# Designing a minibinder for bacterial 5-hydroxyisourate hydrolase

Target sequence: MMSISTHVLNTASGKPAVGVKIQLEFMNNEGTFDILNDTCTNNDGRAPELMKDCDFLEGTYRITFLTKDYFSQMDEKCFYPYATIVFDIDDQESHYHVPLLISNFAYSTYRGS

Starting binder sequence: SSEESERRRRRRVALVRMYFQAAVNGNERALRRLLELLKSMTPEELEEAIEVMKRTYEAIAKQ

Here is the predicted structure of the unmutated complex.
């Protein structure tokens, strides 16, 4: 499947991060980002609706995760108002998995499979 | 609601811009998707889409 997917894991708890709001954006020809979709992570920490009703094209994408709101719902502080990941896609025939590992004071990402 | 309606409009505009730019660069799949999207539009939506494509083309021509 040609698509972009993500998976949010709470490394402080060792569990999927449920209910994290996510925005997917695509860079237009003026160098600014247009919103394509927004969704939330499900009980598995995944966002199956991330690419709903849009094609996967080459270009620059940005995913924004509202991580402070997520921690706030658990009465926890989070240093970051949100986390963002910007990445390039240069092969429309590939699947790009871009997971996010979060804790209250750190986040990291990598290109998975 | 008017908030959801505006959100749908912004997404439609974003898709037109994205598909049009790719189509101009020779992406045949993007062209097909653009044409499908245009066919589904009301006259008012199509008028806006044409303006979006015009502005996108002008920006491409400057680069």
């Amino acid at each position: 499947m040609m698509s972009i997917s993500t998976h949010v894991l709470n490394t402080a708890s060792g569990k999927p991060a449920v209910g994290v709001k996510i925005q997917l954006e695509f860079m237009n020809n003026e160098g600014t980002f247009d919103i394509l979709n927004d969704t939330c992570t499900n009980n598995d920490g995944r966002a199956p609706e991330l690419m709903k009703d849009c094609d996967f094209l080459e270009g620059t994408y940005r995913i924004t995760f509202l991580t402070k709101d997520y921690f706030s719902q658990m009465d926890e502080k989070c240093f970051y108002p949100y986390a963002t990941i910007v990445f390039d896609i240069d092969d429309q025939e590939s699947h790009y998995h871009v997971p996010l590992l979060i804790s209250n004071f750190a986040y990291s990402t990598y290109r998975g499979s | 609601s008017s908030e959801e309606s505006e959100r749908r409009r912004r997404r439609r505009v974003a898709l037109v811009r994205m598909y049009f730019q790719a189509a101009v660069n020779g992406n045949e799949r993007a062209l097909r998707r653009l044409l499908e999207l245009l066919k589904s539009m009301t006259p008012e939506e199509l008028e806006e889409a044409i303006e979006v494509m015009k502005r996108t083309y002008e920006a491409i021509a400057k680069q």

All structures and binding outcomes here are computed predictions, not measurements.

## The target's Asn29 loop and acidic side chains

Would the binder changes p.Arg33Leu and p.Ala59Ser hurt how it sticks to the target?

Prediction: No, they should help greatly, and this variant becomes the current lead. On helix 3, Ala59 only grazes target Asn29 and Glu30, whereas serine's hydroxyl allows hydrogen bonds to both. On helix 2, Leu33 still rests against target Asp55 but gives up arginine's salt bridge. Binder Arg10 and Arg11 also gain salt bridges to target Asp38 and Asp53, respectively. Both changes carry forward, though neither can be credited alone.

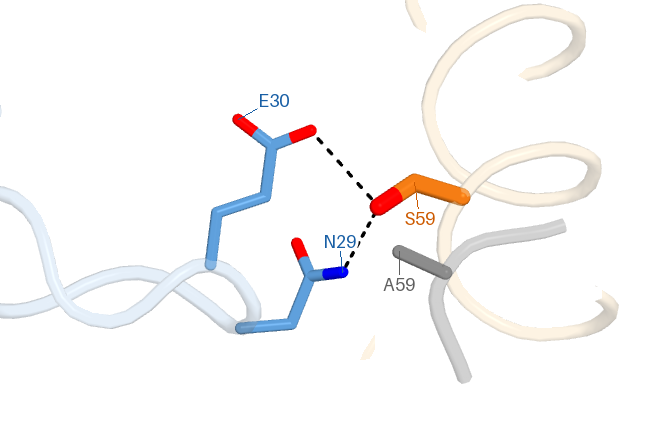
The change p.Ala59Ser beside target Asn29 and Glu30, with the old side chain gray, the new one orange and target residues blue. The close-ups each come from a single predicted structure, whose polar contacts are dashed; the discussion ignores those that don't recur across predictions.

Would p.Arg11Met and p.Thr56Ser strengthen the binder's grip?

Prediction: No, the modelled grip weakens, so the lead stands. On helix 1, Arg11 hydrogen-bonds to target Asn37 and the Leu36 backbone and pairs with Asp53; methionine here merely leans on Asn37. On helix 3, Ser56 loses threonine's faint contact with target Asn29. The lost polar bonds may outweigh the new packing.

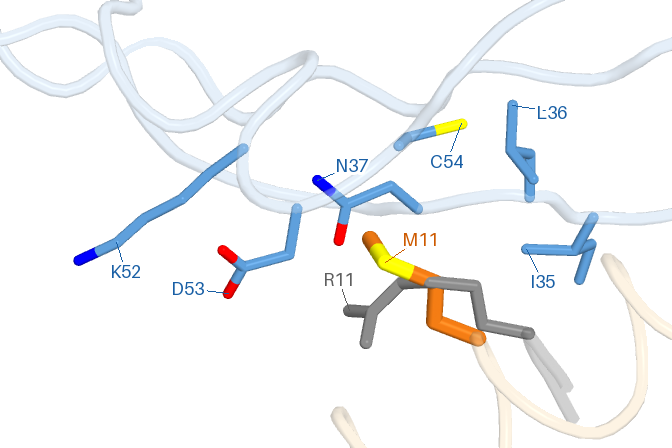
The change p.Arg11Met near target Leu36, Asn37 and Asp53.

Would you expect p.Leu33Arg, p.Glu47Ala and p.Ser59Ala to help the binder engage?

Prediction: No, they should hinder it severely. Ala59 forfeits the hydrogen bonds to target Asn29 and Glu30, while Arg33 recovers its salt bridge with target Asp55. Position 47, on helix 3, makes no lasting contact either way, so undoing the earlier pair is the likelier cause.

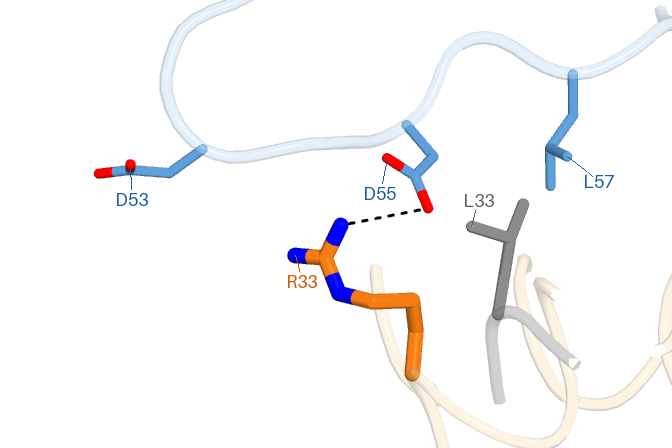
The change p.Leu33Arg near target Asp53, Asp55 and Leu57.

If we make p.Arg8Glu, p.Asn27Arg and p.Ala61Gln, do we lose affinity?

Prediction: Yes, computed affinity falls sharply. None of these positions steadily contacts the target in the lead, and only Arg27, in a loop, starts to, pairing with target Glu58. Meanwhile, binder Arg10 and Arg11 lose their salt bridges, suggesting that one new charge pair cannot offset a disturbed helix 1.

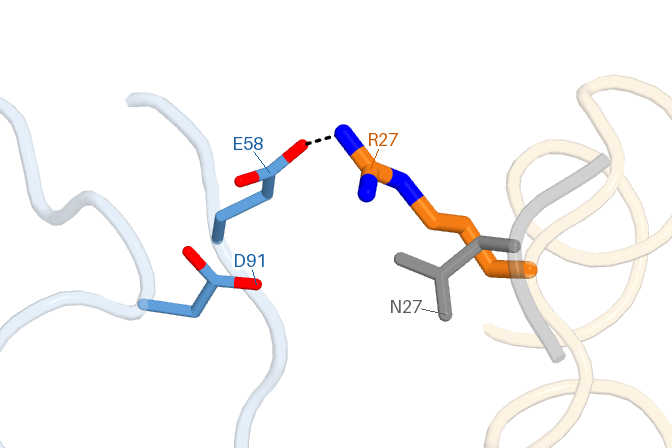
The change p.Asn27Arg near target Glu58 and Asp91.

Would p.Arg7Asn, p.Ile60His and p.Gln63Ser hurt binding?

Prediction: Yes, they are predicted to hurt badly. On helix 1, short, neutral Asn7 cannot replace arginine's salt bridge with target Asp38. At the binder's other end, His60 loses a light touch on target Asn29, and Ser63 loses glutamine's hydrogen bond to that residue's backbone. Losses at either end could be responsible.

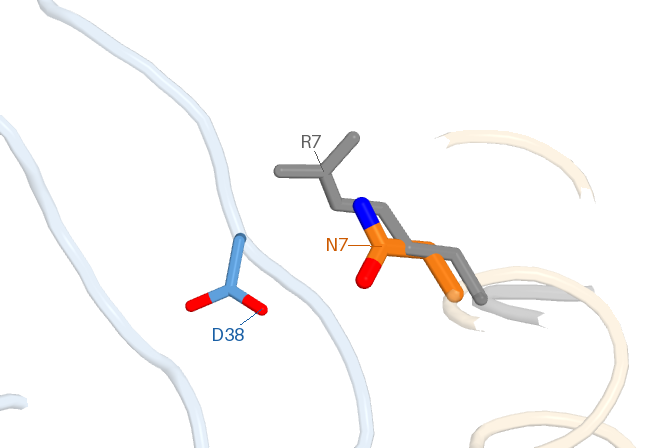
The change p.Arg7Asn beside target Asp38.

## Along the binder's first helix

Would p.Gln21Ala and p.Ala30His tighten the binder's hold?

Prediction: No, the expected hold is far weaker. In the lead, Gln21 on helix 1 lies against target Asn28 and Asn29 and hydrogen-bonds to the latter's backbone, while Ala30 on helix 2 meets target Leu57. Alanine cannot make that bond, and histidine may crowd the leucine, but the variant has no reliable modelled placement to confirm either idea.

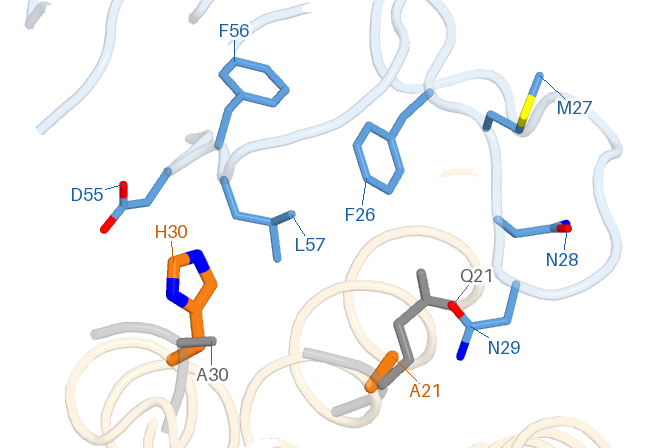
The changes p.Gln21Ala and p.Ala30His with target Asn28, Asn29 and Leu57.

Should p.Arg10Glu, p.Tyr19Leu and p.Gln21Asn help the binder engage?

Prediction: No, engagement should suffer greatly. How this variant docks is uncertain, so only the old helix 1 contacts offer clues. Glu10 could repel target Asp38, arginine's former partner. Leu19 lacks the tyrosine hydroxyl suited to bonding with the target's Asp55 backbone, and Asn21 may be too short to reach the backbone of target Asn29.

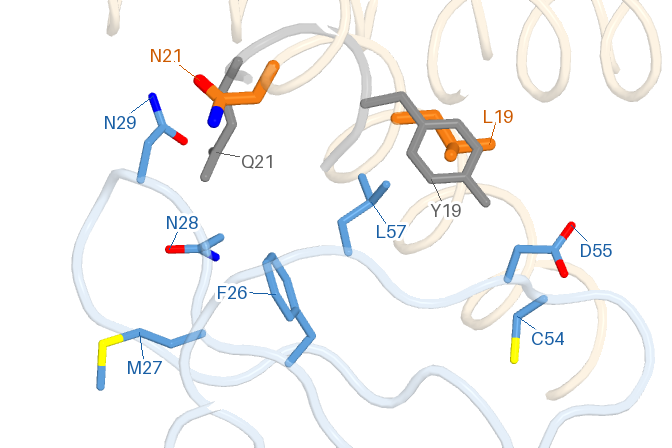
The changes p.Gln21Asn and p.Tyr19Leu with target Asn29, Asp55 and Leu57.

If we make p.Arg10Thr and p.Ala22Phe, does affinity drop?

Prediction: Yes, predicted affinity drops steeply. Phe22 on helix 1 settles against target Phe26 and Leu57, where alanine only brushes the leucine. However, Thr10 loses the salt bridge to target Asp38 and most contact with Ile35, and binder Arg11 loses its salt bridge too. The added hydrophobic contact apparently fails to compensate.

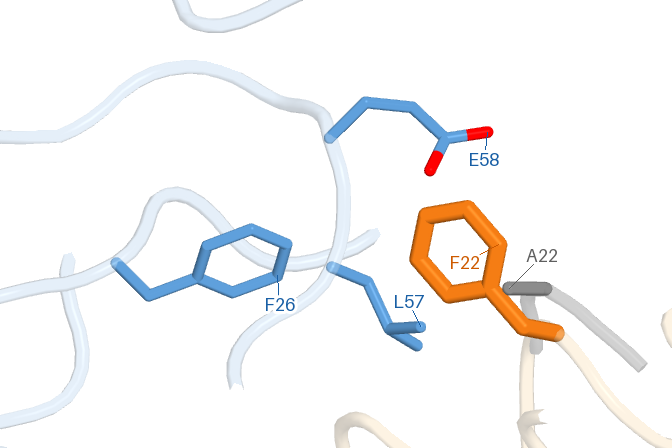
The change p.Ala22Phe near target Phe26, Leu57 and Glu58.

Would p.Arg10Ile, p.Leu33Met and p.Ile60Asn hurt how the binder sticks?

Prediction: Yes, they are expected to hurt. Met33 keeps leucine's contact with target Asp55, and Asn60 gains a hydrogen bond to target Asn29. Uncharged Ile10, however, cannot pair with target Asp38. Binder Arg7 and Arg11 also lose their salt bridges and Gln21 its hydrogen bond, which together may explain the decline.

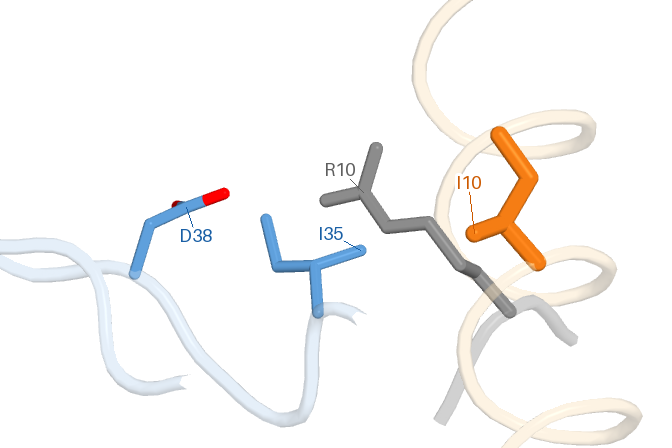
The change p.Arg10Ile beside target Ile35 and Asp38.

Would p.Arg11Met, p.Gln21Thr and p.Ser59Arg strengthen the grip?

Prediction: No, the computed grip is much weaker. Met11 exchanges arginine's polar bonds for contact with target Cys54, and Arg59 trades serine's hydrogen bonds for a salt bridge with target Glu30. The shorter Thr21 scarcely reaches target Asn29. That residue thus loses bonds from both positions 21 and 59, a plausible cost.

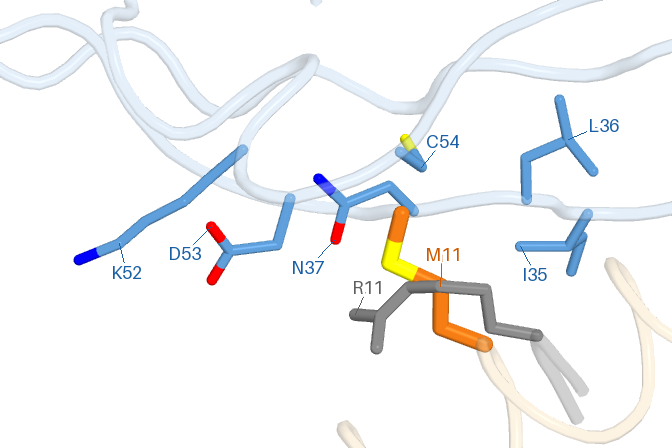
The change p.Arg11Met near target Leu36, Asp53 and Cys54.

Would you expect p.Gln21Arg and p.Ser59Ala to aid engagement?

Prediction: No, they should impair it greatly. Both remove side chains that hydrogen-bond to target Asn29 in the lead. Arginine may be too long to substitute, and alanine has no hydroxyl, but no dependable complex emerges to show the new contacts.

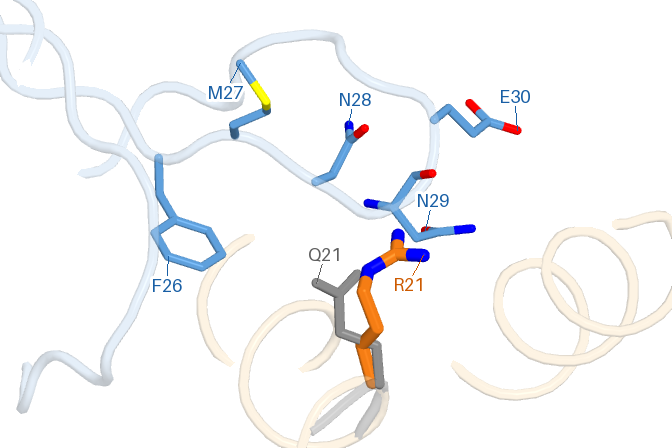
The change p.Gln21Arg, laid onto the earlier design's pose, near target Asn28, Asn29 and Glu30.

## The target surface around Leu36 and Phe56

If we make p.Arg7Lys, p.Arg11Met and p.Ala22His, do we lose affinity?

Prediction: No, we gain predicted affinity, and this variant becomes the current lead, keeping all three helix 1 changes. Met11 gives up arginine's polar bonds and nestles among target Leu36, Lys52, Cys54 and Phe56, a largely nonpolar setting suited to its flexible chain. His22 rests on target Leu57, which alanine hardly reaches, and hydrogen-bonds to the Glu58 backbone. Lys7 loses the salt bridge to target Asp38, while binder Leu15 and Met18 extend their hydrophobic contacts. Methionine packs less fully in the two earlier Met11 variants, so its value probably depends on the accompanying residues.

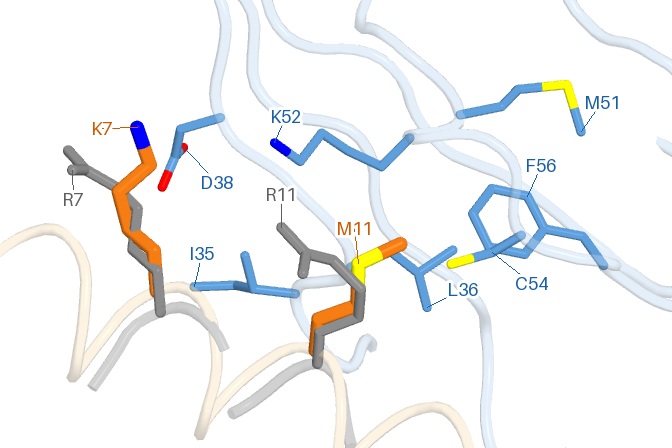
The changes p.Arg11Met and p.Arg7Lys with target Leu36, Asp38, Lys52, Cys54 and Phe56.

Would p.Gln21Arg and p.Leu33Arg hurt binding?

Prediction: Yes, the predicted harm is large, and the binder's placement becomes uncertain. The changes replace glutamine against target Asn28 and Asn29 and leucine against target Asp55. Earlier designs dock with Arg33, whereas neither Arg21 variant docks convincingly, which casts more suspicion on position 21.

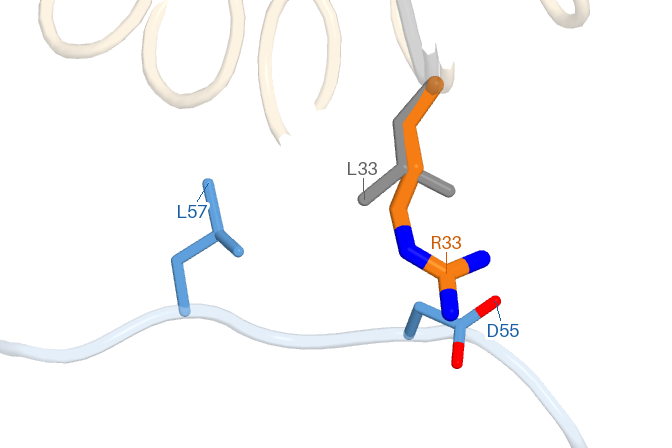
The change p.Leu33Arg, laid onto the earlier design's pose, near target Asp55 and Leu57.

Would p.Leu15Val, p.Met18Val and p.Thr56Asn strengthen the binder's hold?

Prediction: No, the modelled hold weakens drastically, with no trustworthy bound arrangement. In the lead's helix 1, Leu15 meets target Cys54 and Phe56, and Met18 spans target Phe26, Leu36, Phe56 and Leu57. Binder Thr56 only skims target Asn29. Valine is hydrophobic too, but its shorter reach and poorer fit in helices may undermine this packing.

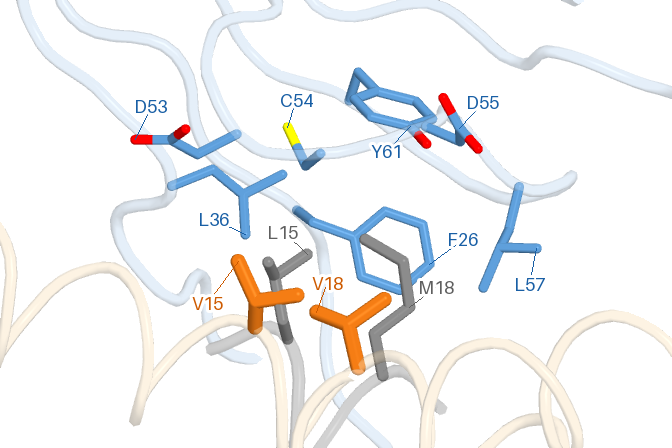
The changes p.Met18Val and p.Leu15Val with target Phe26, Leu36, Cys54 and Leu57.

Would you expect p.Met18Gln, p.Gln21Leu and p.His22Gln to help?

Prediction: No, they should strongly hinder engagement. Gln18 offers a polar amide where methionine meets hydrophobic residues, Leu21 cannot hydrogen-bond to target Asn29, and Gln22 removes the ring lying on target Leu57. These mismatches are inferred from the lead, since the variant's own contacts are unresolved.

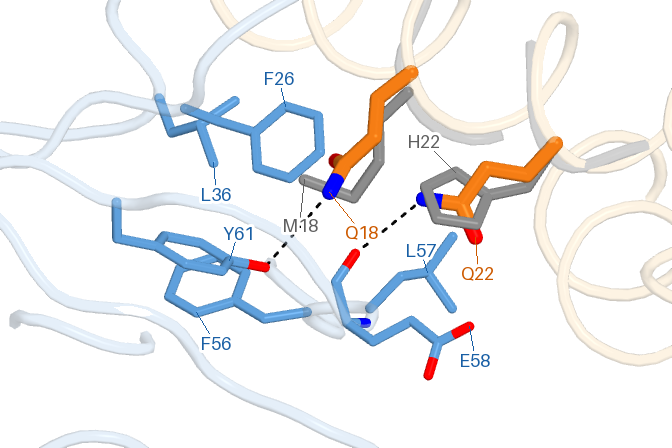
The changes p.Met18Gln and p.His22Gln with target Phe26, Phe56, Leu57 and Glu58.

If we make p.Ser5Glu and p.Met11Arg, do we give up affinity?

Prediction: Yes, computed affinity falls a long way. Position 5 on helix 1 has no steady target contact either way. Arg11 hydrogen-bonds to the backbones of target Leu36, Lys52 and Asp53 but loses methionine's packing on Cys54 and Phe56. Binder Leu15 also leaves target Phe56, and binder Arg10 loses its salt bridge. This suggests that nonpolar packing at position 11 serves this lead better than polar bonds.

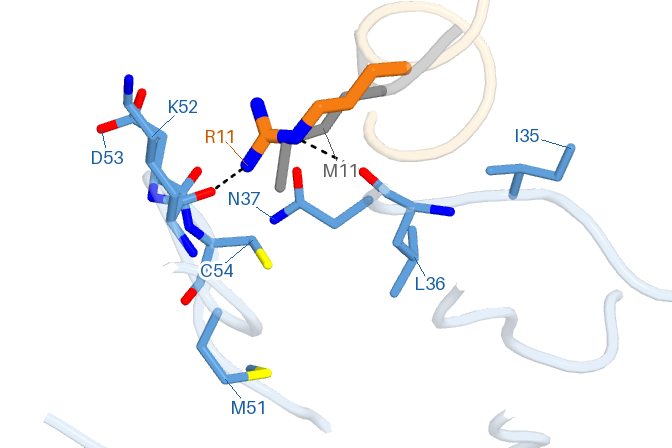
The change p.Met11Arg near target Leu36, Lys52 and Asp53.

Would p.Met11Lys and p.Met18Gln hurt how the binder sticks?

Prediction: Yes, they should hurt severely. Lys11 hydrogen-bonds to target Asn37 and the Lys52 backbone, and Gln18 bonds to target Tyr61 while still touching Phe26. Yet both positions lose target Phe56, as does binder Leu15. New polar bonds again seem a poor exchange for that hydrophobic cluster.

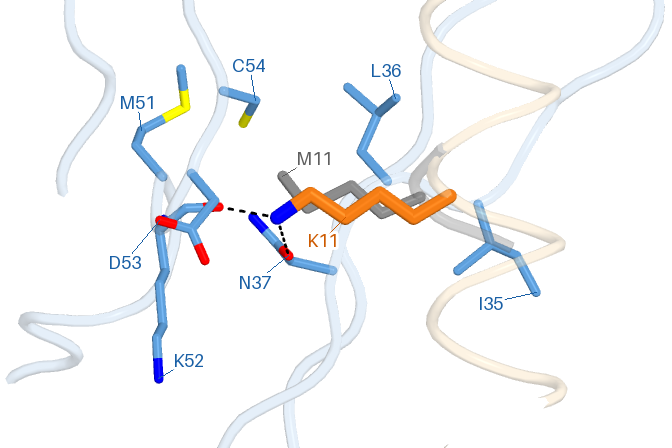
The change p.Met11Lys near target Leu36, Asn37 and Lys52.

## The interface as a whole

The best design carries p.Arg7Lys, p.Arg11Met, p.Ala22His, p.Arg33Leu and p.Ala59Ser. It is predicted to bind far better than the starting binder, with a confidently modelled interface.

Final binder sequence: SSEESEKRRRMRVALVRMYFQHAVNGNERALRLLLELLKSMTPEELEEAIEVMKRTYESIAKQ

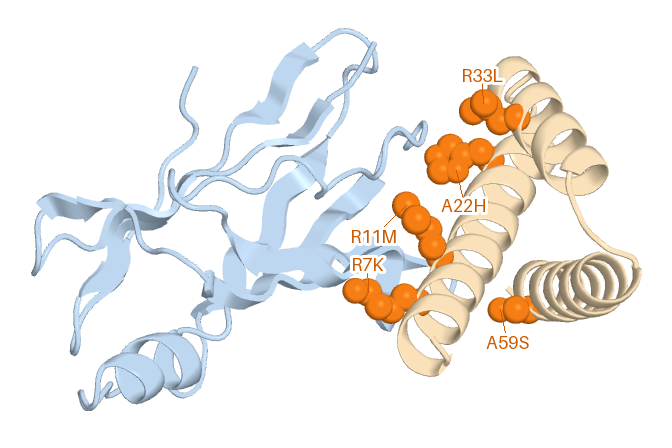
The whole final complex, with the target pale blue, the binder pale orange and side chains that differ from the start as orange spheres.

The predictions favor long, nonpolar side chains along binder helix 1: Met11, Leu15 and Met18 together cover target Phe26, Leu36, Cys54, Phe56 and Leu57. Beside them, the polar rings of binder Tyr19 and His22 rest on target Leu57 while hydrogen-bonding to the nearby backbone.

Around this center, they favor neutral hydrogen-bonding groups facing the target's Asn29 loop, supplied by binder Gln21, Ser59 and Gln63. They also favor keeping binder Arg10 opposite target Asp38, and Leu33 in combination with Ser59. Every variant replacing Gln21 fares far worse, although none changes it alone.

The predictions argue against shortening Leu15 or Met18, making positions 11 and 18 polar once their cluster has formed, and adding a salt bridge or bulky ring at the expense of existing contacts.